A lone tyrosine sat among glutamates, aspartates, arginines and a few small nonpolar side chains on a helical face of the target, an HTH tetR-type domain-containing protein. Mutants of a 64-residue minibinder were ranked against this target, each built on the best design so far and compared with it. All structures and binding effects given here, however plausible, were computed and not measured.

Target sequence: MPVSSDTRTRMIEATVEALRCRGVAGMSFTEVLRDSGAARGAIYHHFPGGKAQLVAEAATRYGHDVCAHLAELPAESPQHTVEAFLAAVRSVVQESACGGGCAVAAVTVGTDADDDTLRQVAATAFASWADQLAERLTTSGLPPGDAADLATTLITLLQGAHVLCRAAGTIEPFDQVARTAIELVRSRCHD

Starting binder sequence: MARKIKLTPYQIRLARKYARRQYGLKATPAEVRRAARKLRYSKIPEGSFFFLFAIAELVHAARQ

Predicted structure:
């Protein structure tokens, strides 16, 4: 049976959504096929490595999507860059309050200790986000060392906000973190 | 530069899901497509989850 030119992409997109909402353990081929509209045989046709391959490619795609969004952050001043970052990620964190989450974090916590591939995919994605955000902060006027430290801090706070907002069922923990993040960038610029 | 926005049926379903989950709205496919066209000058990567979240926000805003 011929396979649609978009079938592979639809399965990856469905898997990202499954990872965000249900994690690695909760992701099933039945749901991916249903959500993507793919035929039963499509999984192994497109992903001979099965679930592990599909999860790895979905996490990679999500990682690239976030990084691409961070690349477009304004760099007029460090404060403006941080404000734009927080605005850009707020809707993603709001999804965590409603039962979603970060697909890369889901892979990190849901991966067996001996699955070096998924661990490396997650590590690469987080590093790329921190590097991209540090680049925008450096361009905005922070010294490179300060930019790197603040970027990692912001990514850490974002992951914590995902967890706290999902547990609380509300965006309020993120809004608390956002106020503190603004104070952190202000202190870097003051000194 | 304006881009041509063509949402897949799955992307339309996701945008409608996000409008329901985040704002309690039962968005129509027409509302989703209209919101997507408003993003044709946006730099948000087409097909990303950020693009779909922006669509849900625009549907919400249009109903206010």
């Amino acid at each position: 049976m011929p396979v649609s030119s978009d079938t592979r992409t639809r399965m990856i997109e469905a898997t990202v959504e499954a990872l965000r909402c249900r994690g690695v353990a909760g992701m099933s081929f039945t749901e991916v096929l249903r959500d993507s509209g793919a035929a039963r045989g499509a999984i192994y046709h497109h992903f001979p490595g099965g679930k592990a391959q599909l999860v790895a490619e979905a996490a990679t795609r999500y990682g690239h999507d976030v990084c691409a969004h961070l690349a477009e952050l304004p760099a007029e001043s460090p404060q403006h860059t941080v404000e734009a970052f927080l605005a850009a990620v707020r809707s993603v964190v709001q999804e965590s309050a409603c039962g979603g989450g970060c697909a890369v974090a889901a892979v990190t916590v849901g991966t067996d200790a001996d699955d070096d591939t998924l661990r490396q995919v997650a590590a690469t994605a987080f590093a790329s986000w921190a590097d991209q955000l540090a680049e925008r902060l450096t361009t905005s006027g922070l010294p490179p060392g300060d930019a790197a430290d603040l970027a990692t801090t912001l990514i850490t706070l974002l992951q914590g906000a995902h967890v706290l907002c999902r547990a609380a069922g509300t965006i309020e923990p993120f809004d608390q973190v956002a106020r503190t993040a603004i104070e952190l960038v202000r202190s870097r610029c003051h000194d | 530069m304006a881009r041509k926005i063509k949402l897949t049926p799955y992307q339309i379903r996701l945008a409608r899901k996000y409008a329901r989950r985040q704002y309690g709205l039962k968005a129509t496919p027409a509302e989703v497509r209209r919101a997507a066209r408003k993003l044709r000058y946006s730099k948000i990567p087409e097909g990303s989850f950020f693009f779909l979240f922006a669509i849900a926000e625009l549907v919400h805003a249009a109903r206010q």

The first mutant, K17->R + Y18->E in binder helix 1, had lower predicted affinity than the starting design. It kept a positive charge at position 17 and replaced the neighbouring aromatic ring with an acid. Neither it nor the starting design could be placed reliably on the target, so contacts could not explain the difference.

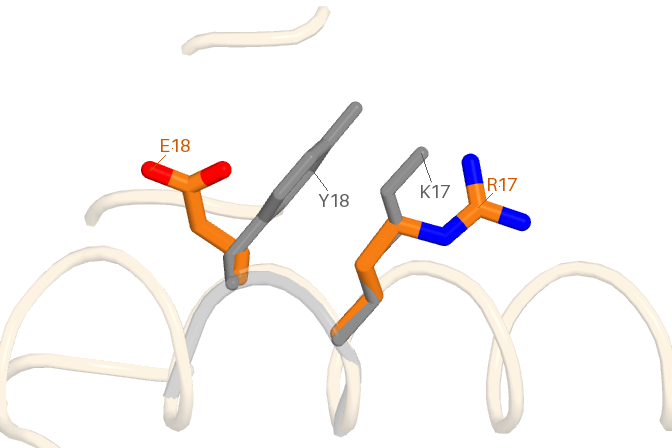
Binder edits K17->R + Y18->E, with the old binder laid onto the new pose, old side chains gray and new ones orange; target residues, otherwise blue, are too distant to appear. These views use one predicted model apiece and draw its polar contacts as dashes; the text follows the consensus of the predictions, so the two can differ.

Y18->L + F49->A was also predicted to diminish binding. These edits removed aromatic rings from helices 1 and 3, leaving smaller nonpolar side chains. The binder's position remained uncertain and offered no structural explanation.

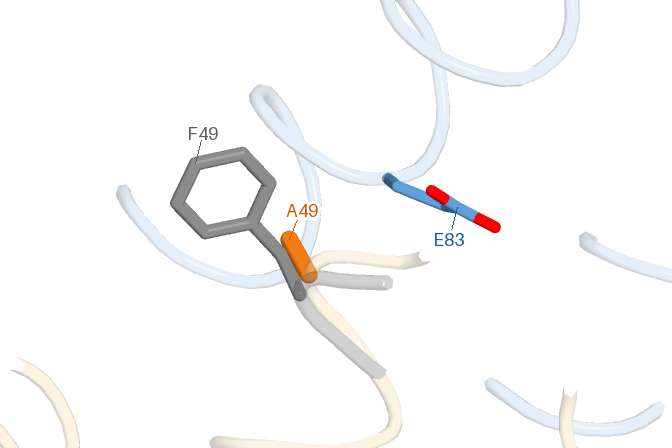
Binder edit F49->A near target E83, with the old binder laid onto the new pose.

With Y10->K + I44->V, predicted affinity was again lower. A charged side chain replaced a ring in helix 1, and a loop residue lost a methyl group. No dependable binding mode emerged, and the starting design was retained.

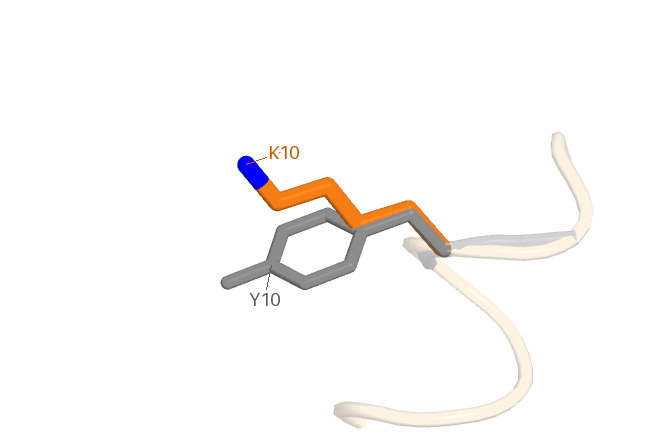
Binder edit Y10->K, with the old binder laid onto the new pose and no target residue near enough to draw.

The helix 3 pair F49->V + F53->L gave far higher predicted affinity and became the best design so far. The binder now adopted a well-defined position, with its V49 against target R20 and its L53 against target S91, V92 and E95. Smaller aliphatic side chains may have fitted this surface better than two phenyl rings, although the contribution of each edit was not separated.

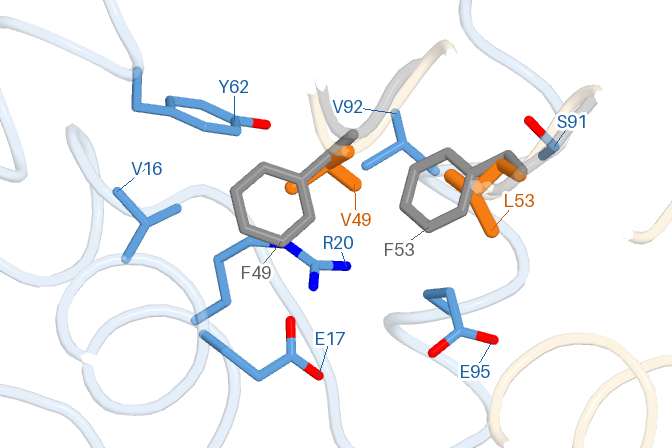
Binder edits F49->V + F53->L with target V16, E17, R20, Y62, S91, V92 and E95.

R21->T + Q22->Y, in helix 1, was predicted to diminish binding sharply. Binder R21 had formed a salt bridge with target E95 and had rested on target C98, hydrogen bonding to its backbone. Binder Q22 had lain against target Q94 and E95, with hydrogen bonds to E95 and the S91 backbone. The mutant could not be placed with confidence, perhaps because a short, branched threonine and a bulky tyrosine could not rebuild this polar network.

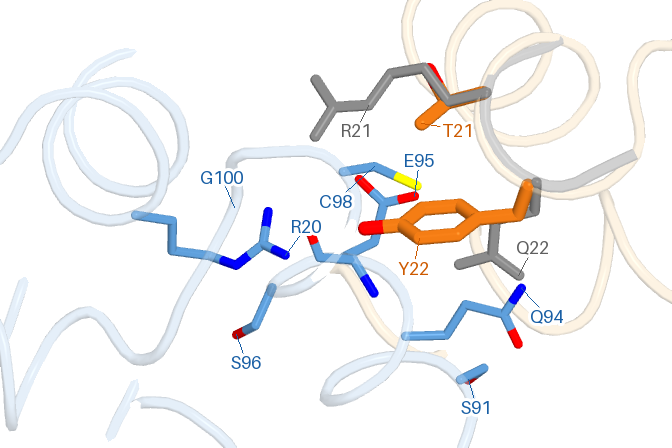
Binder edits R21->T + Q22->Y laid onto the earlier pose, near target S91, Q94, E95 and C98.

Predicted affinity was higher for L14->V + R21->N, and both helix 1 edits were carried forward. Binder V14 only grazed target E17, where leucine had packed. Binder N21 replaced the salt bridge to target E95 with a hydrogen bond and lay against E95 and C98, without the bond to the C98 backbone. Elsewhere, binder Q22 gained packing with target S91, and binder V49 with target Y62. The shorter side chains may have let their neighbours settle more closely.

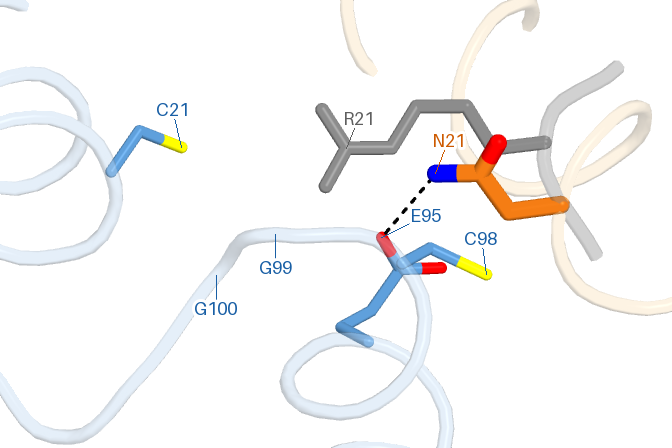
Binder edit R21->N with target C21, E95, C98, G99 and G100.

T8->H + Y18->R left predicted affinity about the same and was not kept. Binder H8, in a loop, added a hydrogen bond to the existing contact with target R10. Binder Y18 had hydrogen bonded to target E17 and R20 and packed against E17 and E95. Arginine formed salt bridges with both glutamates but brought its positive charge close to target R20, so attraction and repulsion may have offset each other.

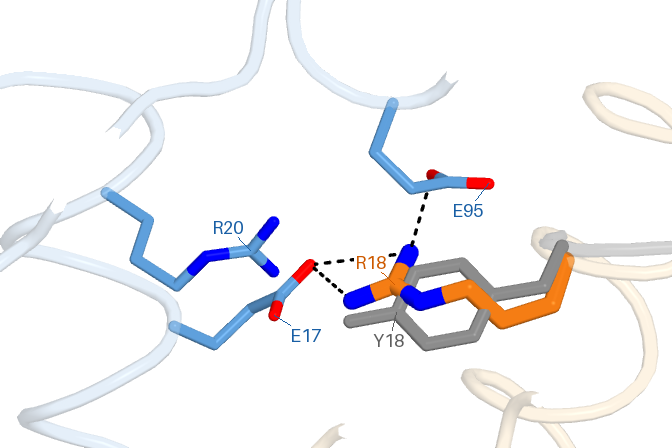
Binder edit Y18->R with target E17, R20 and E95.

The mutant N21->R + Y41->R had lower predicted affinity. Binder R21 recovered its salt bridge to target E95 and its hydrogen bond to the target C98 backbone, but binder Q22 no longer packed against target S91. Loop position 41 made no lasting target contact with either side chain. The restored salt bridge thus did not ensure a better design, though an indirect effect of R41 could not be excluded.

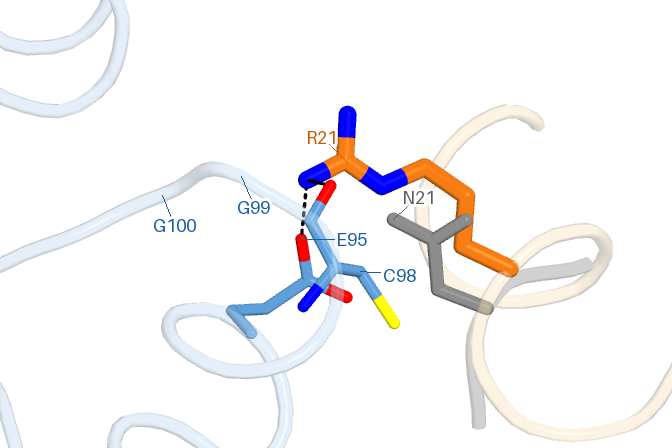
Binder edit N21->R with target E95, C98, G99 and G100.

For K6->N + N21->K, predicted affinity was far lower. Binder K21 reached the backbone of target C98 but gave up the contacts that asparagine had made with target E95, and binder Q22 again lost its packing against target S91. Loop position 6 had no steady partner before or after. A new salt bridge between binder K43 and target E72 apparently did not compensate.

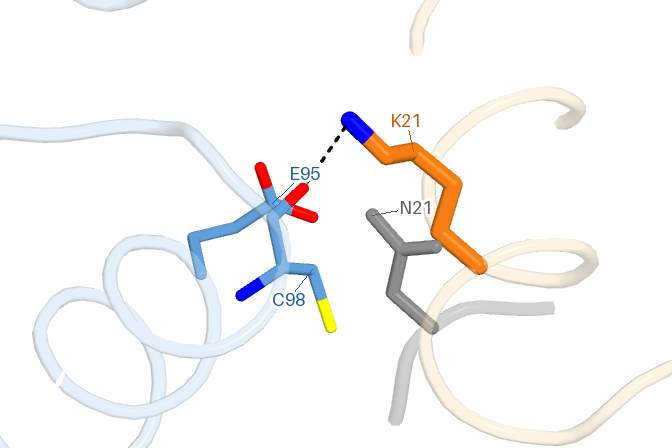
Binder edit N21->K with target E95 and C98.

A large loss of binding was predicted for N21->H + F50->Q, which had no reliable placement on the target. Binder F50, in helix 3, had lain across target D65, V66, H69 and V92. A flexible, polar glutamine was probably a poor cover for the two valines, while histidine may also have disturbed the hydrogen bond from binder position 21 to target E95.

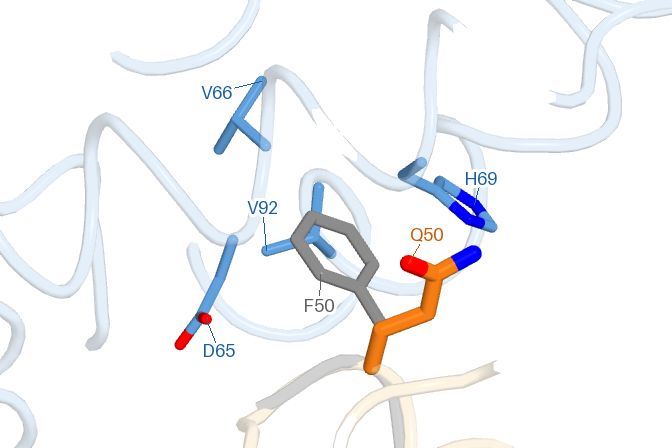
Binder edit F50->Q laid onto the earlier pose, with target D65, V66, H69 and V92.

Q11->S + G47->Y was predicted to diminish binding greatly. Binder S11, in helix 1, preserved the hydrogen bond to target E13, and binder Y47 packed against target R61, which glycine had only brushed. These contacts did not explain the loss. One possibility was that the loop needed the backbone freedom of glycine.

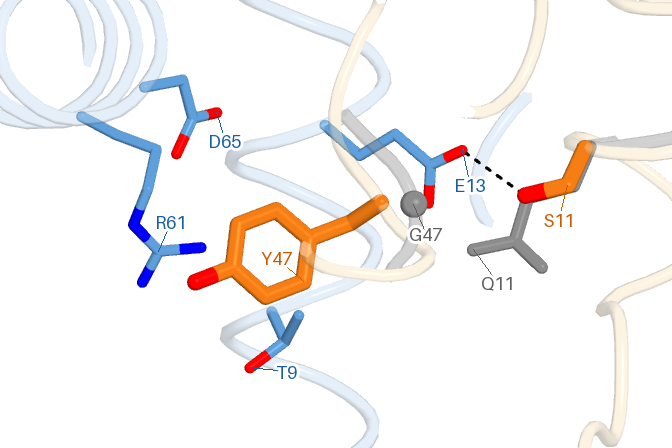
Binder edits Q11->S + G47->Y with target T9, E13, R61 and D65.

Combining S48->N + F50->Q gave much lower predicted affinity and left the binding mode unresolved. Binder S48, in the loop before helix 3, had rested against target D65, as had binder F50. Both mutants containing F50->Q lost a defined position, which suggested that the ring mattered, although neither tested that edit alone.

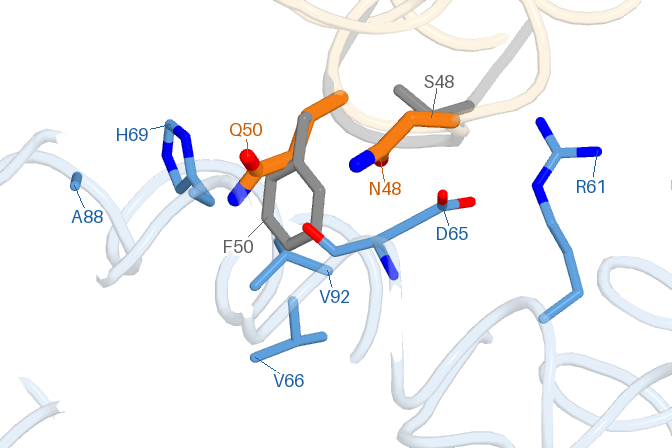
Binder edits S48->N + F50->Q laid onto the earlier pose, with target R61, D65, V66, H69, A88 and V92.

Predicted affinity fell steeply with Y18->R + Q22->S. Binder R18 again paired with target E17 and E95 beside the like charge of R20. Binder S22 scarcely reached target S91 and Q94, and lacked glutamine's hydrogen bonds to the S91 backbone and E95. Since Y18->R had been tolerated alongside T8->H, the shortened side chain at position 22 was the likelier cause.

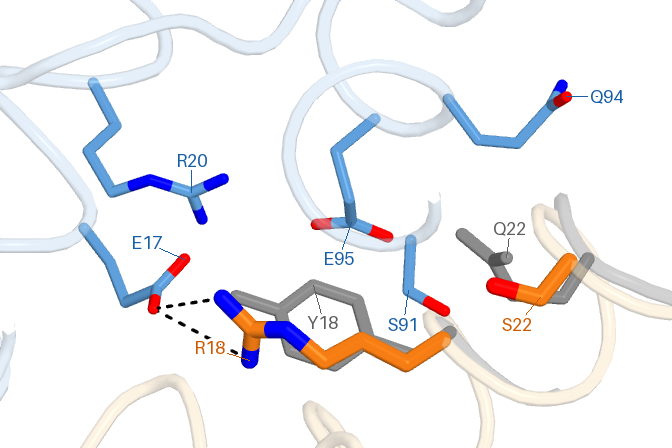
Binder edits Y18->R + Q22->S with target E17, R20, S91, Q94 and E95.

The helix 1 mutant Y10->S + R13->Y had far lower predicted affinity and an uncertain position on the target. Binder Y10 had packed against target A14 and D35, while binder R13 had lightly touched target R34 and D35. Removing the ring at position 10, removing a positive charge near the aspartate, or both could have loosened this end of the interface.

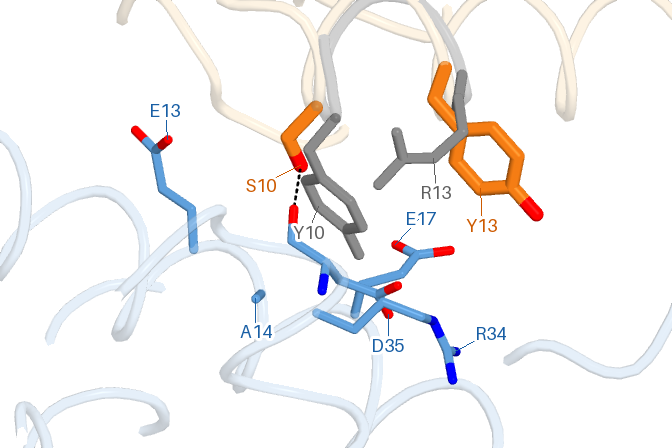
Binder edits Y10->S + R13->Y with target E13, A14, E17, R34 and D35.

T8->N + Y10->F was predicted to boost binding and became the best design so far. Binder N8 lay against target R10, as threonine had. Binder F10 kept the contacts with target A14 and D35 and added one with E17, against which binder V14 now also packed. A ring without its hydroxyl may have seated helix 1 more snugly, but the gain belonged to the pair of edits.

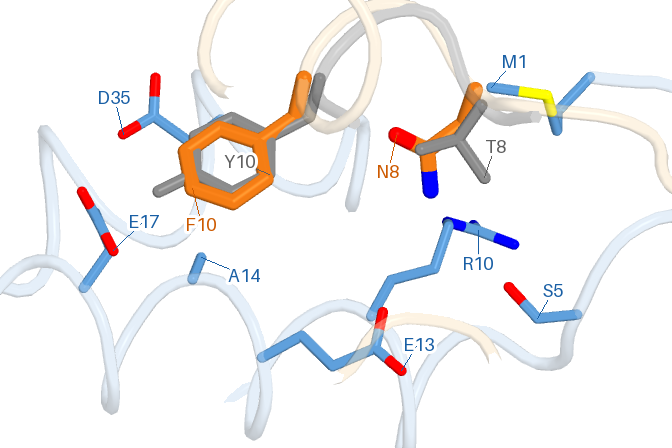
Binder edits T8->N + Y10->F with target R10, E13, A14, E17 and D35.

With G47->K + L53->K, predicted affinity was much lower, and the binder no longer settled in a clear position. Binder L53 had covered target S91, V92 and E95. Lysine might have complemented that glutamate, but a charge against the valine was probably costly. Replacing the loop glycine, which lay at the edge of contact with target E13 and R61, may also have contributed.

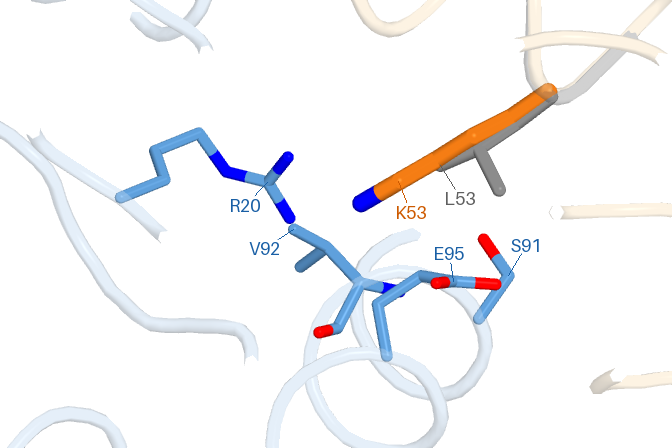
Binder edit L53->K laid onto the earlier pose, with target R20, S91, V92 and E95.

V49->L + L53->Y brought a large drop in predicted affinity. Binder L49 kept contact with target Y62 but lost R20, while binder Y53 hydrogen bonded to that arginine and still covered target S91, V92 and E95. Farther away, binder Q11 lost its hydrogen bond to target E13, binder Y18 its packing against target E17, and binder E46 its backbone hydrogen bond to target R61. Added bulk on helix 3 may have shifted the rest of the binder.

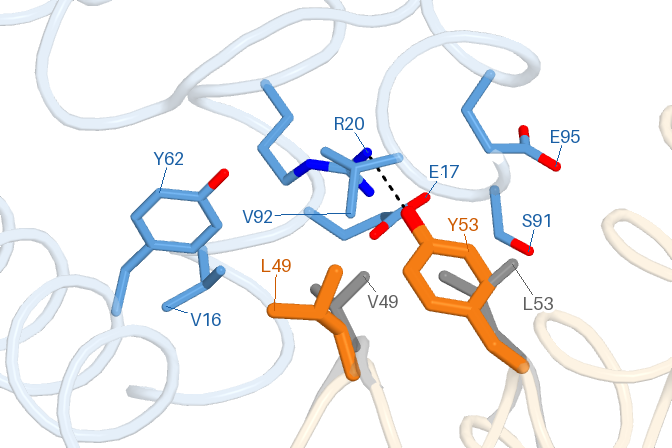
Binder edits V49->L + L53->Y with target V16, E17, R20, Y62, S91, V92 and E95.

V14->A + L53->E was predicted to diminish binding severely, and its placement was unreliable. Alanine shortened the binder side chain that had packed against target E17. Glutamate at binder position 53 would have faced the nonpolar V92 and the like-charged E95 of the target, a plausible source of the loss, though not an isolated one.

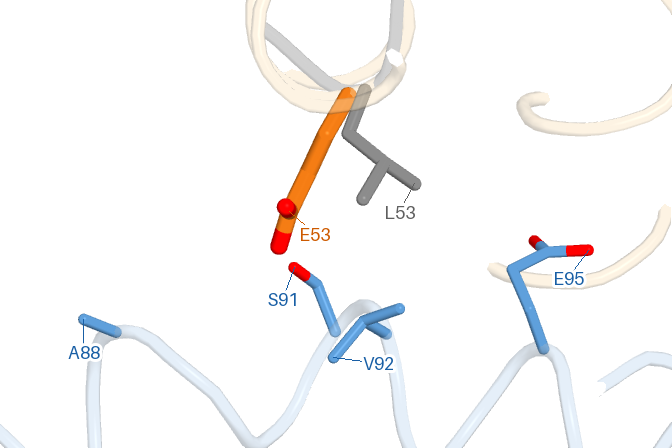
Binder edit L53->E laid onto the earlier pose, with target A88, S91, V92 and E95.

The best design overall carried T8->N + Y10->F + L14->V + R21->N + F49->V + F53->L. Its predicted affinity was far higher than that of the starting design, and its interface was modelled with confidence.

Final binder sequence: MARKIKLNPFQIRVARKYARNQYGLKATPAEVRRAARKLRYSKIPEGSVFFLLAIAELVHAARQ

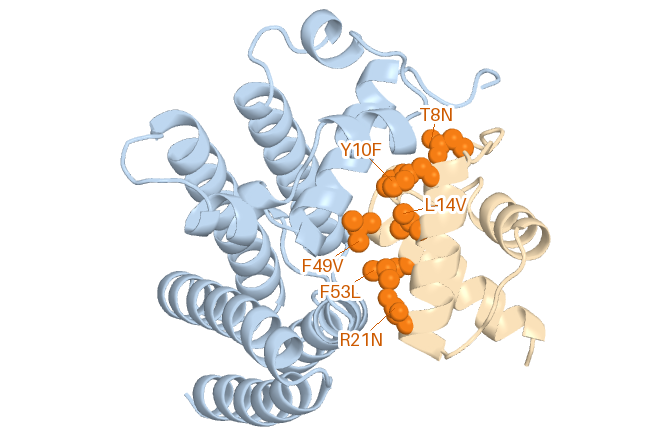
The final complex, with the target pale blue, the binder pale orange and side chains that differ from the start shown as orange spheres.

Overall, the predictions favored nonpolar side chains of well-matched size on binder helix 3: valine at 49 against target R20 and Y62, phenylalanine at 50 across target D65, V66, H69 and V92, and leucine at 53 over target S91, V92 and E95. On helix 1 they favored a phenyl ring at 10 and valine at 14 near target E17, along with neutral amides at 21 and 22 to hydrogen bond with target E95. Binder Y18 linked target E17 and R20, and the model also paired binder Q11, R13 and K17 with target E13, D35 and E17, respectively.

Mutants were disfavored when they placed a charge or an aromatic ring at binder position 53, glutamine at 50, a long basic side chain at 21, serine or tyrosine at 22, a nonaromatic residue at 10, or a large residue in place of G47. Because edits came in pairs, these preferences remained inferences. Close fit appeared to count for more than added salt bridges.